The target was an anti-sigma factor antagonist from Pseudonocardia, possibly a single domain of it, and the binder was a nanobody of 117 residues. The starting design had no well-defined way of sitting on the target, so none of its contacts could be trusted. All structures and changes in binding described here came from computation, not experiment.

Target sequence: MTISSSGSPSGSICVSAVHRPSPGVVVLDLTGELDIATTPSVAACIDEVAADGIEHLVLDVRDVSFMASSGVGLLFGLLNRDGIAAVHLVGVHRNDQVRRVLDVSGLRLLFPDHGSVEDALA

Starting nanobody: QVQLQESGGGLVEAGGSLRLSCLGSGLFSSLKIMGWFRQAPGKEREFVASIYRDSGVTNYADSVKGRFTISRDNAKNTVYLQMSSLKPEDTAVYYCAGPGATSAAVWGQGTQVTVSS

Predicted complex (target, then binder):
Amino acid sequence: MTISSSGSPSGSICVSAVHRPSPGVVVLDLTGELDIATTPSVAACIDEVAADGIEHLVLDVRDVSFMASSGVGLLFGLLNRDGIAAVHLVGVHRNDQVRRVLDVSGLRLLFPDHGSVEDALA
Amino acid sequence: QVQLQESGGGLVEAGGSLRLSCLGSGLFSSLKIMGWFRQAPGKEREFVASIYRDSGVTNYADSVKGRFTISRDNAKNTVYLQMSSLKPEDTAVYYCAGPGATSAAVWGQGTQVTVSS
């Protein structure tokens, strides 16, 4: 067993940080690949942080190296999930692969891209 | 399935106002977020505004903040875009959209807005 915590698939950690900048606001920093192997752990993290309801969920995708169709499905599910009042994306403009995947699905146009968490919450 | 139909577009002089409407049918109540988007000739479709069904949280593109207001009447299955202080660069086909039953968005057919200088 490695020294690292066993909260994510071995060698693939998609949620790299969780921030709570104010009440009702949760920010997830995402990194690596968002695919069929990692989306269950991301979804589980979201379920945990939103257990009592939250106002704003912010997903920072600047460091996502690859988003598969399961990642698109995760975002679609979040738009329809109870317990989260609004979902925001940060960093899509700075991530060509993610931007292209969202464009093909049409979902990018439903997620305004913000330069910062502060801009997303203004 | 959800179908969306925009209306309210037209020709207006710079500085004028228009109100766009987006009427939804089918499972419109399942759409937890709705948005307005626009596409000018020769340009990519761009985000204009969005609104959440339950919280009422809104978002606006920087280019329209302070001039455009999105609102939603869930009882009438309608989303509105109130546009004021219109500029020639606002000329575009305006679309409303929401998430579909799959990973693809649902779009209306569009309504033309033309702002003359």
């Amino acid at each position: 067993m490695t020294i690292s915590s066993s909260g994510s698939p071995s060698g693939s950690i998609c949620v790299s940080a969780v921030h709570r900048p104010s009440p009702g606001v949760v920010v997830l920093d995402l990194t690596g690949e968002l695919d069929i192997a990692t989306t269950p752990s991301v979804a589980a993290c979201i379920d945990e942080v939103a257990a009592d309801g939250i106002e704003h969920l912010v997903l920072d995708v600047r460091d996502v190296s690859f988003m598969a169709s399961s990642g698109v499905g995760l975002l679609f599910g979040l738009l329809n999930r109870d317990g989260i009042a609004a979902v925001h994306l940060v960093g899509v403009h700075r991530n060509d692969q993610v931007r292209r995947v969202l464009d093909v699905s049409g979902l990018r146009l439903l997620f305004p891209d913000h330069g910062s968490v502060e801009d997303a919450l203004a | 399935q959800v179908q969306l139909q925009e209306s309210g577009g037209g020709l207006v002089e710079a500085g004028g106002s228009l109100r766009l409407s987006c009427l939804g049918s089918g499972l419109f109540s399942s759409l937890k977020i709705m948005g307005w988007f626009r596409q000018a000739p020769g340009k990519e479709r761009e985000f204009v505004a969005s609104i959440y069904r339950d919280s009422g949280v809104t978002n606006y593109a920087d280019s329209v903040k302070g001039r455009f207001t999105i609102s939603r009447d869930n009882a009438k299955n309608t989303v509105y875009l109130q546009m004021s202080s219109l500029k020639p660069e606002d000329t575009a086909v305006y679309y409303c959209a929401g998430p579909g039953a799959t990973s693809a968005a649902v779009w209306g057919q569009g309504t033309q807005v033309t702002v003359s200088s």

Residues are numbered sequentially along each chain, not by an antibody scheme. Every replacement was made in the nanobody, on the parent sequence, meaning the best design up to that point.

## Candidate 1: CDR2 and CDR3

The first candidate combined Tyr52Phe + Pro99Asp + Ser103Lys + Ala105Tyr, removing a hydroxyl from CDR2 and adding charges and a ring to CDR3. None of the old residues had an assignable partner. It came out behind in the prediction, still without a settled position, so no contact could explain the loss.

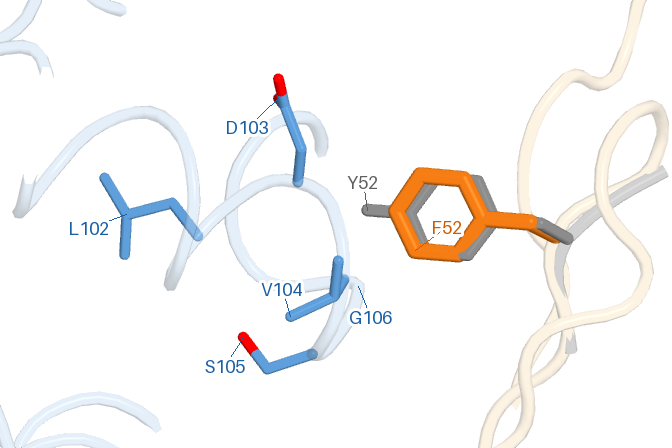
Tyr52Phe near target residues Leu102 to Gly106, with the old binder laid onto the new pose, the old side chain gray, the new one orange and the target's residues blue. The close-ups each come from a single predicted structure, whose polar contacts are dashed; the text counts only contacts that most of the models share.

## Candidate 2: Position 32

Lys32Asn exchanged a long, positive CDR1 side chain, with no reliable contacts, for a short neutral amide. This ranked lower. The nanobody's placement remained uncertain, and the asparagine alone was evidently not enough to anchor it.

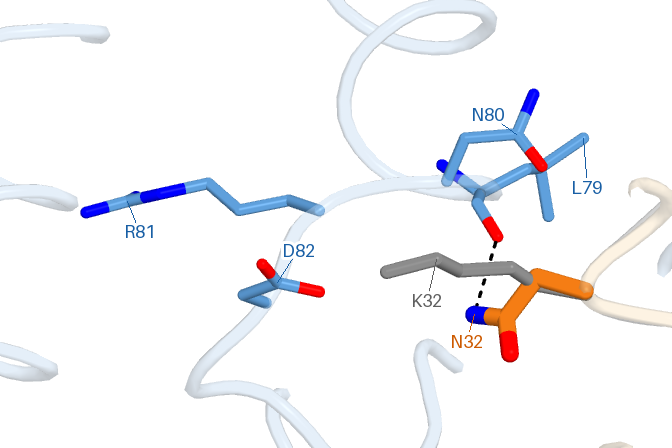
Lys32Asn with target residues Leu79, Asn80, Arg81 and Asp82.

## Candidate 3: Position 55

Ser55Ile put a branched hydrocarbon in place of a small CDR2 hydroxyl whose partners were unknown. The prediction placed it behind the parent sequence. No dependable arrangement emerged to suggest why.

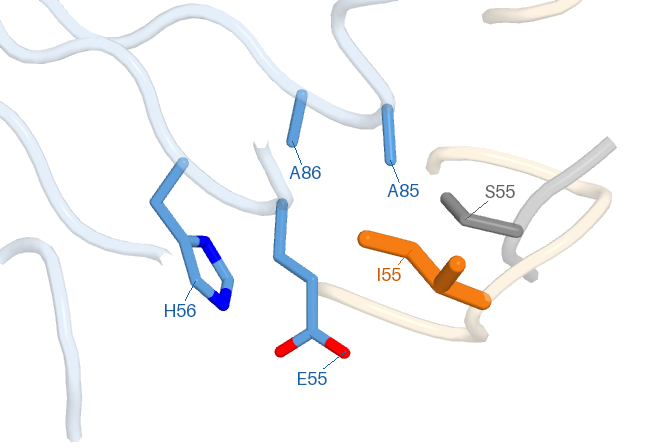
Ser55Ile with target residues Glu55, His56, Ala85 and Ala86.

## Candidate 4: Positions 52, 102 and 103

Tyr52Asp + Thr102Tyr + Ser103Asn traded a CDR2 ring for an acid and enlarged two CDR3 residues, all without established contacts. The candidate ranked lower and was no more securely placed, leaving the cause open. The starting design remained the parent sequence.

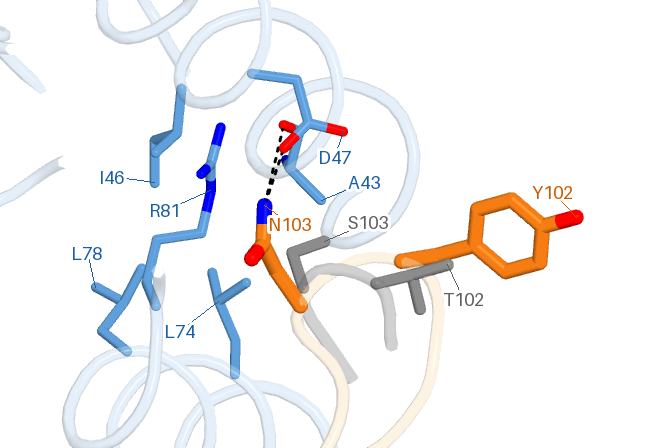
Ser103Asn and Thr102Tyr near target residues Ala43, Ile46, Asp47, Leu74, Leu78 and Arg81, with the old binder laid onto the new pose.

## Candidate 5: CDR1 and CDR2

Lys32Asn + Ile33Leu + Asp54Arg altered neighboring CDR1 residues and reversed a charge in CDR2. Again, the old residues had no known partners. This combination came out ahead in the prediction and became the parent sequence.

There was now an interface to read. The nanobody's Asn32 hydrogen-bonded to the backbone of target Leu79 and, through its own backbone, to target Asn80. Leu33 lay against the target's helical Leu79 and Leu110. Arg54 formed a hydrogen bond to the backbone of target Asn80 and a salt bridge with Asp82 in the adjoining target loop.

The original Asp54 would probably have been repelled by that acid, while leucine suited the hydrophobic patch. Since Lys32Asn had lost ground alone, the gain apparently needed one or both of its companions, but their shares could not be separated.

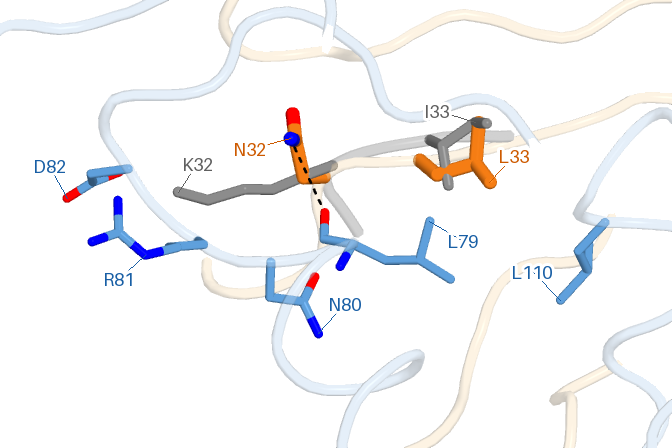
Lys32Asn and Ile33Leu with target residues Leu79, Asn80, Arg81, Asp82 and Leu110.

## Candidate 6: Position 103

Ser103His enlarged a CDR3 residue that rested on target Phe76. The candidate came out about level in the prediction and was not kept. Histidine retained that contact and also reached target Val72 and Gly73. There seemed to be room for a ring here, but covering more surface brought no evident benefit.

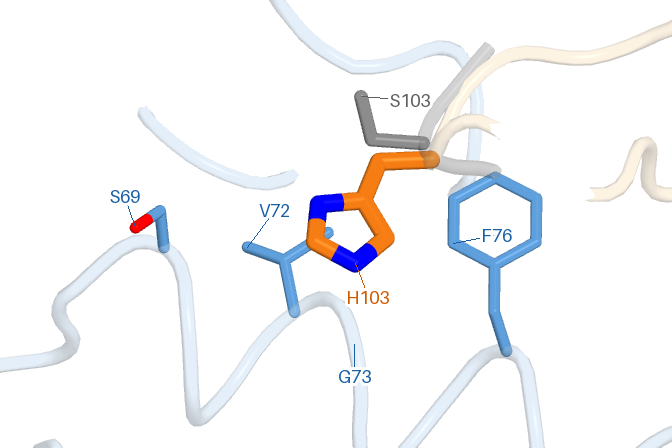
Ser103His with target residues Ser69, Val72, Gly73 and Phe76.

## Candidate 7: All three loops

Next came Leu31Phe + Tyr52Leu + Ser55Leu + Ser103Pro. Leu31 had only grazed target Asn80, and Ser103 had leaned on target Phe76. Tyr52 had packed against target Leu79 and Ala86 while hydrogen-bonding to the backbone of target Val87. Ser55 had both touched target Ala85 and hydrogen-bonded to its backbone.

The candidate ranked far lower and lost its defined position. Leucine side chains cannot form hydrogen bonds, so removing both CDR2 hydroxyls was a plausible cause, although the phenylalanine or proline could also have contributed.

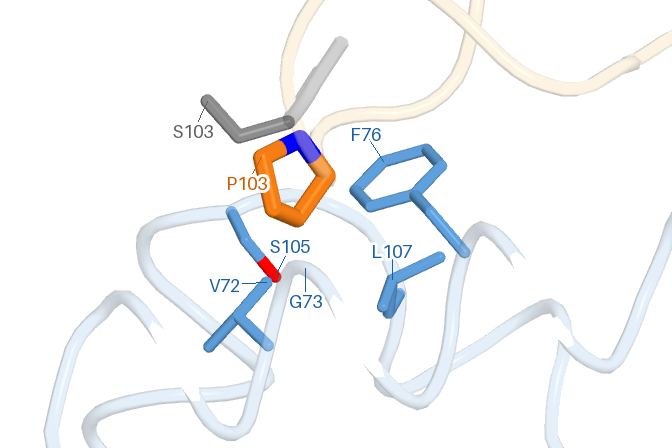
Ser103Pro near target residues Val72, Gly73, Phe76, Ser105 and Leu107, with the variant laid onto the earlier design's pose.

## Candidate 8: Position 98

Gly98Asp added an acidic side chain at the base of CDR3, where glycine had just brushed target Leu110. This single replacement fell far behind in the prediction, and the nanobody no longer docked convincingly. Aspartate may have crowded the site or buried a charge beside the leucine; the loop may also have needed glycine's backbone freedom.

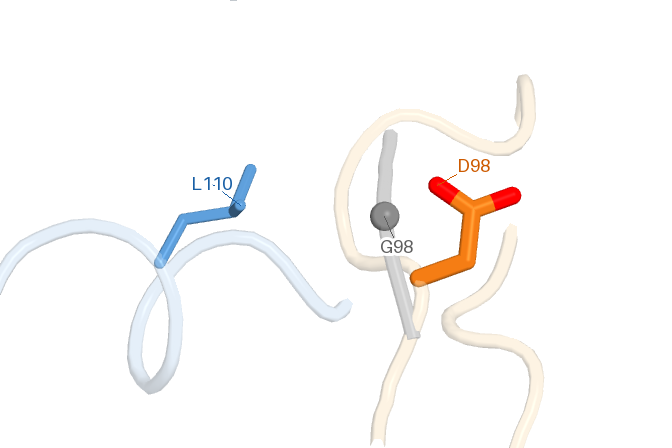
Gly98Asp with target residue Leu110.

## Candidate 9: Positions 31, 33 and 98

Leu31Glu + Leu33Arg + Gly98Tyr brought charges into CDR1 and a ring into CDR3. Leu33 had packed against target Leu79 and Leu110, while Leu31 and Gly98 had lightly touched target Asn80 and Leu110, respectively. The result ranked far lower, with no reliable placement. Arginine was probably a poor match for the leucine patch, and tyrosine, like aspartate, may have been too much for position 98. Neither effect was isolated.

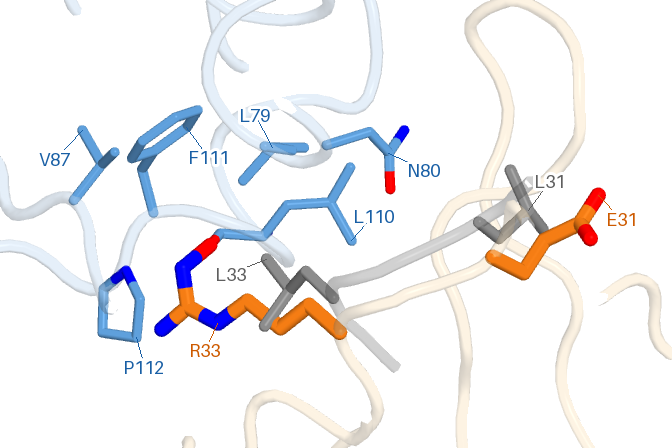
Leu33Arg and Leu31Glu with target residues Leu79, Asn80, Val87, Leu110, Phe111 and Pro112.

## Candidate 10: Positions 32, 52, 102 and 104

This candidate carried Asn32Lys + Tyr52Arg + Thr102Ser + Ala104Arg. Asn32 had hydrogen-bonded to target Leu79 and Asn80, and Tyr52 had engaged target Leu79, Ala86 and Val87. Thr102 and Ala104 had skimmed target Phe76, the alanine also target Ser105.

It came out behind in the prediction, and its position became uncertain. Long, positive side chains probably could not reproduce the fit of the amide and the ring, though the CDR3 replacements might have shared responsibility.

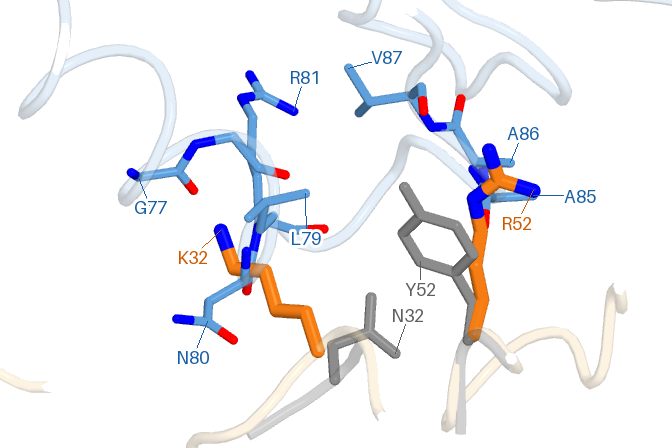
Tyr52Arg and Asn32Lys near target residues Gly77 to Arg81 and Ala85 to Val87, with the variant laid onto the earlier design's pose.

## Candidate 11: Position 99

Pro99Ala removed a ring from CDR3 that had packed against target Phe76, Leu79 and Leu110. The candidate ranked far higher and became the parent sequence.

Of those partners, alanine kept only Phe76. Elsewhere, the nanobody's Ala101 settled against target Asn80, while Ser103 drew back from target Phe76 and Asn32 lost its backbone hydrogen bond to target Asn80. These contacts did not account for so large a gain. Proline restricts the backbone and lacks an amide hydrogen, so removing it may have let CDR3 adopt a more suitable shape.

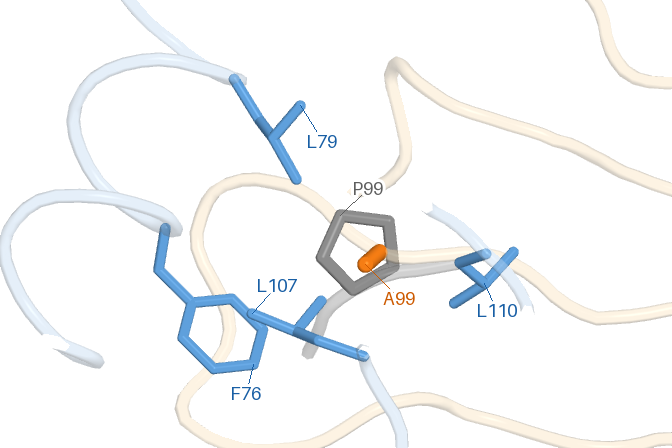
Pro99Ala with target residues Phe76, Leu79, Leu107 and Leu110.

## Candidate 12: Positions 33, 57, 100 and 105

Leu33Trp + Val57Ile + Gly100Ala + Ala105Asp enlarged a residue at each site. Leu33 had sat on target Leu79 and Leu110, and Val57 on target Ala86. Gly100 had passed close to target Phe76, Leu79 and Asn80. Ala105 had touched target Gly106 and shared a backbone-to-backbone hydrogen bond with target Ser105.

The prediction put this candidate far behind, without a trustworthy complex. Tryptophan might have overfilled the leucine patch, alanine might have disturbed the loop at 100, and aspartate brought charge toward a largely nonpolar surface. Any of these could have been responsible.

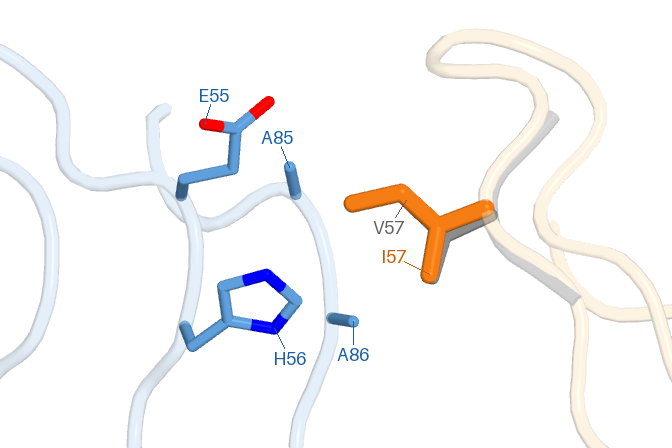
Val57Ile with target residues Glu55, His56, Ala85 and Ala86.

## Candidate 13: Positions 57, 101, 104 and 105

In Val57Ile + Ala101Ser + Ala104Tyr + Ala105Val, one CDR2 replacement accompanied three in CDR3. Val57 had contacted target Ala86, and Ala101 target Asn80. Ala104 had grazed target Phe76 and Ser105, while Ala105 had engaged target Ser105 and Gly106. The candidate came out ahead in the prediction, and all four replacements passed into the parent sequence.

Ile57 now spanned target His56, Ala85 and Ala86. Val105 lacked the earlier backbone hydrogen bond but packed against target Phe76, Gly106 and Leu110. Ser101 stayed on target Asn80, and Tyr104 made only glancing contact with target Phe76. Modestly better hydrophobic filling at 57 and 105 was a likely explanation, though neither was tested alone. The result also suggested that Val57Ile had not been the main problem in candidate 12.

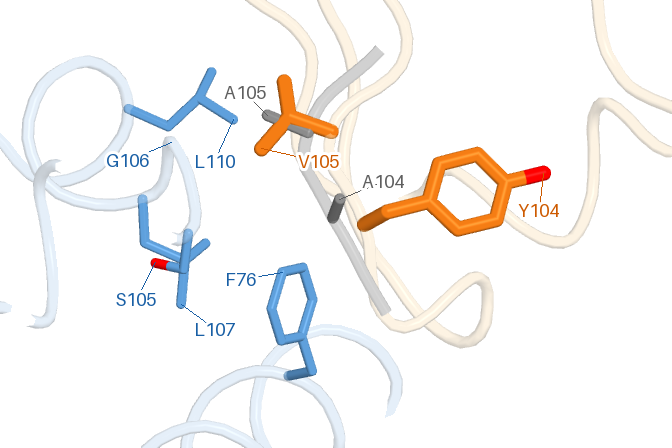
Ala105Val and Ala104Tyr with target residues Phe76, Ser105, Gly106, Leu107 and Leu110.

## Candidate 14: Positions 54, 99 and 104

Arg54Gly + Ala99Pro + Tyr104Ser removed the arginine that had bonded to target Asn80 and Asp82. It also changed Ala99, which had rested on target Phe76, and Tyr104, which had brushed the same ring. This ranked far lower.

Gly54 held no lasting contact, and the nanobody's Tyr52 lost its packing against target Leu79. Pro99 again reached target Phe76, Leu79 and Leu110, while Ser104 skimmed target Phe76 and Ser105. Losing the salt bridge and restoring proline probably both hurt, though only the proline-alanine exchange had been examined on its own.

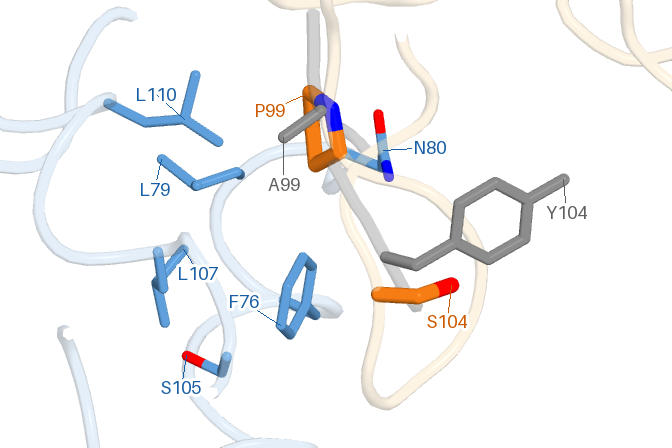
Ala99Pro and Tyr104Ser with target residues Phe76, Leu79, Asn80, Ser105, Leu107 and Leu110.

## Candidate 15: Positions 29, 55, 103 and 105

Ser29Trp + Ser55Val + Ser103Met + Val105Tyr added bulk to every loop. Ser29 and Ser103 had been marginal, near target Asn80 and Phe76, respectively. Ser55 had hydrogen-bonded to the backbone of target Ala85, and Val105 had fitted against target Phe76, Gly106 and Leu110.

The candidate finished far behind in the prediction, with no settled position. Valine could not replace the serine hydroxyl, and tyrosine may have been too large for position 105, but the combination left the blame uncertain.

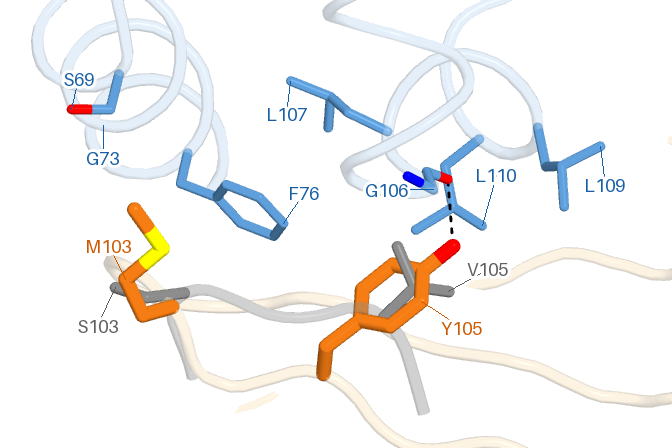
Val105Tyr and Ser103Met with target residues Ser69, Gly73, Phe76, Gly106, Leu107, Leu109 and Leu110.

## Candidate 16: Position 100

Gly100Arg placed a long, charged side chain where CDR3 had lightly touched target Phe76, Leu79 and Asn80. It ranked far lower, and the docking became unreliable. The loop probably ran too close to that helix to accept a side chain, or needed a conformation peculiar to glycine. Either would also fit the loss when Gly100Ala was included in candidate 12.

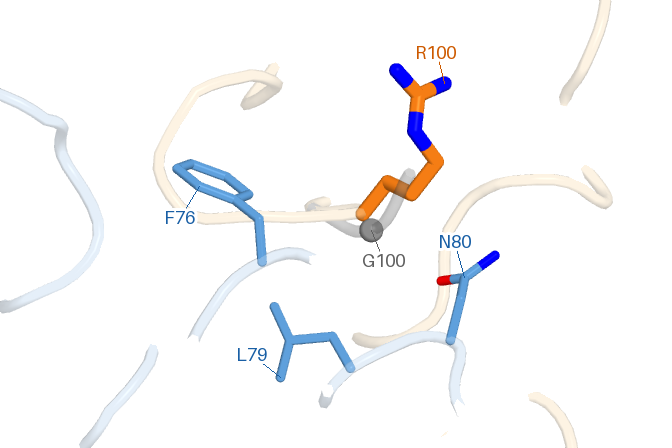
Gly100Arg near target residues Phe76, Leu79 and Asn80, with the variant laid onto the earlier design's pose.

## The resulting design

Candidate 13 was the best overall, carrying Lys32Asn + Ile33Leu + Asp54Arg + Val57Ile + Pro99Ala + Ala101Ser + Ala104Tyr + Ala105Val. It ranked far higher than the start in predicted binding, although its modelled interface was only moderately certain.

Final nanobody: QVQLQESGGGLVEAGGSLRLSCLGSGLFSSLNLMGWFRQAPGKEREFVASIYRRSGITNYADSVKGRFTISRDNAKNTVYLQMSSLKPEDTAVYYCAGAGSTSYVVWGQGTQVTVSS

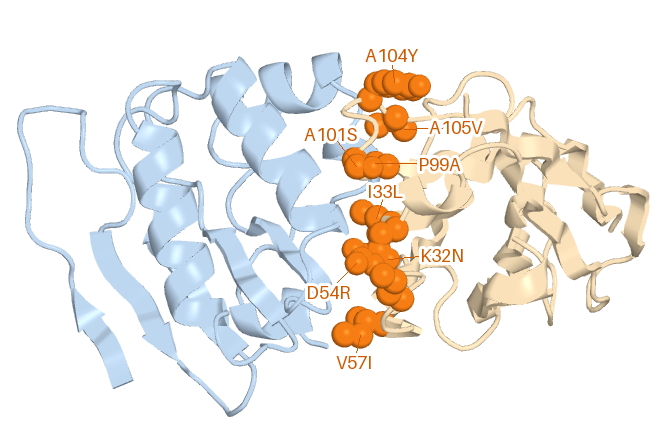
The whole final complex, with the target pale blue, the binder pale orange and the side chains that differ from the start shown as orange spheres.

## What the target wanted

The predictions favored nonpolar cover for the helical patch formed by target Phe76, Leu79, Leu109 and Leu110. The nanobody supplied leucine at 33, valine at 105 and alanine at 99, where it was clearly preferred to proline. Framework rings extended the contact, though they were never varied: Phe37 on target Leu109 and Leu110, Trp107 on target Leu109, and Phe47 on target Pro112.

Beside that patch, the favored designs offered polar groups to the target's backbone, with Asn32 bonding to target Leu79, Tyr52 to target Val87 and Ser55 to target Ala85. Arg54 bonded to target Asn80 and answered the charge of target Asp82. Ile57 covered the target's His56, Ala85 and Ala86, and the small Ser101 sat against target Asn80. Support for these choices came mostly from combined replacements.

The predictions argued for keeping the nanobody's glycines at 98 and 100, and against proline at 99. Less directly, they discouraged charged or very large side chains at 33 and 105 and the loss of hydrogen-bonding groups at 52, 54 and 55. Extra contact alone was no reliable guide, since the largest predicted gain came from a smaller residue that touched less of the target.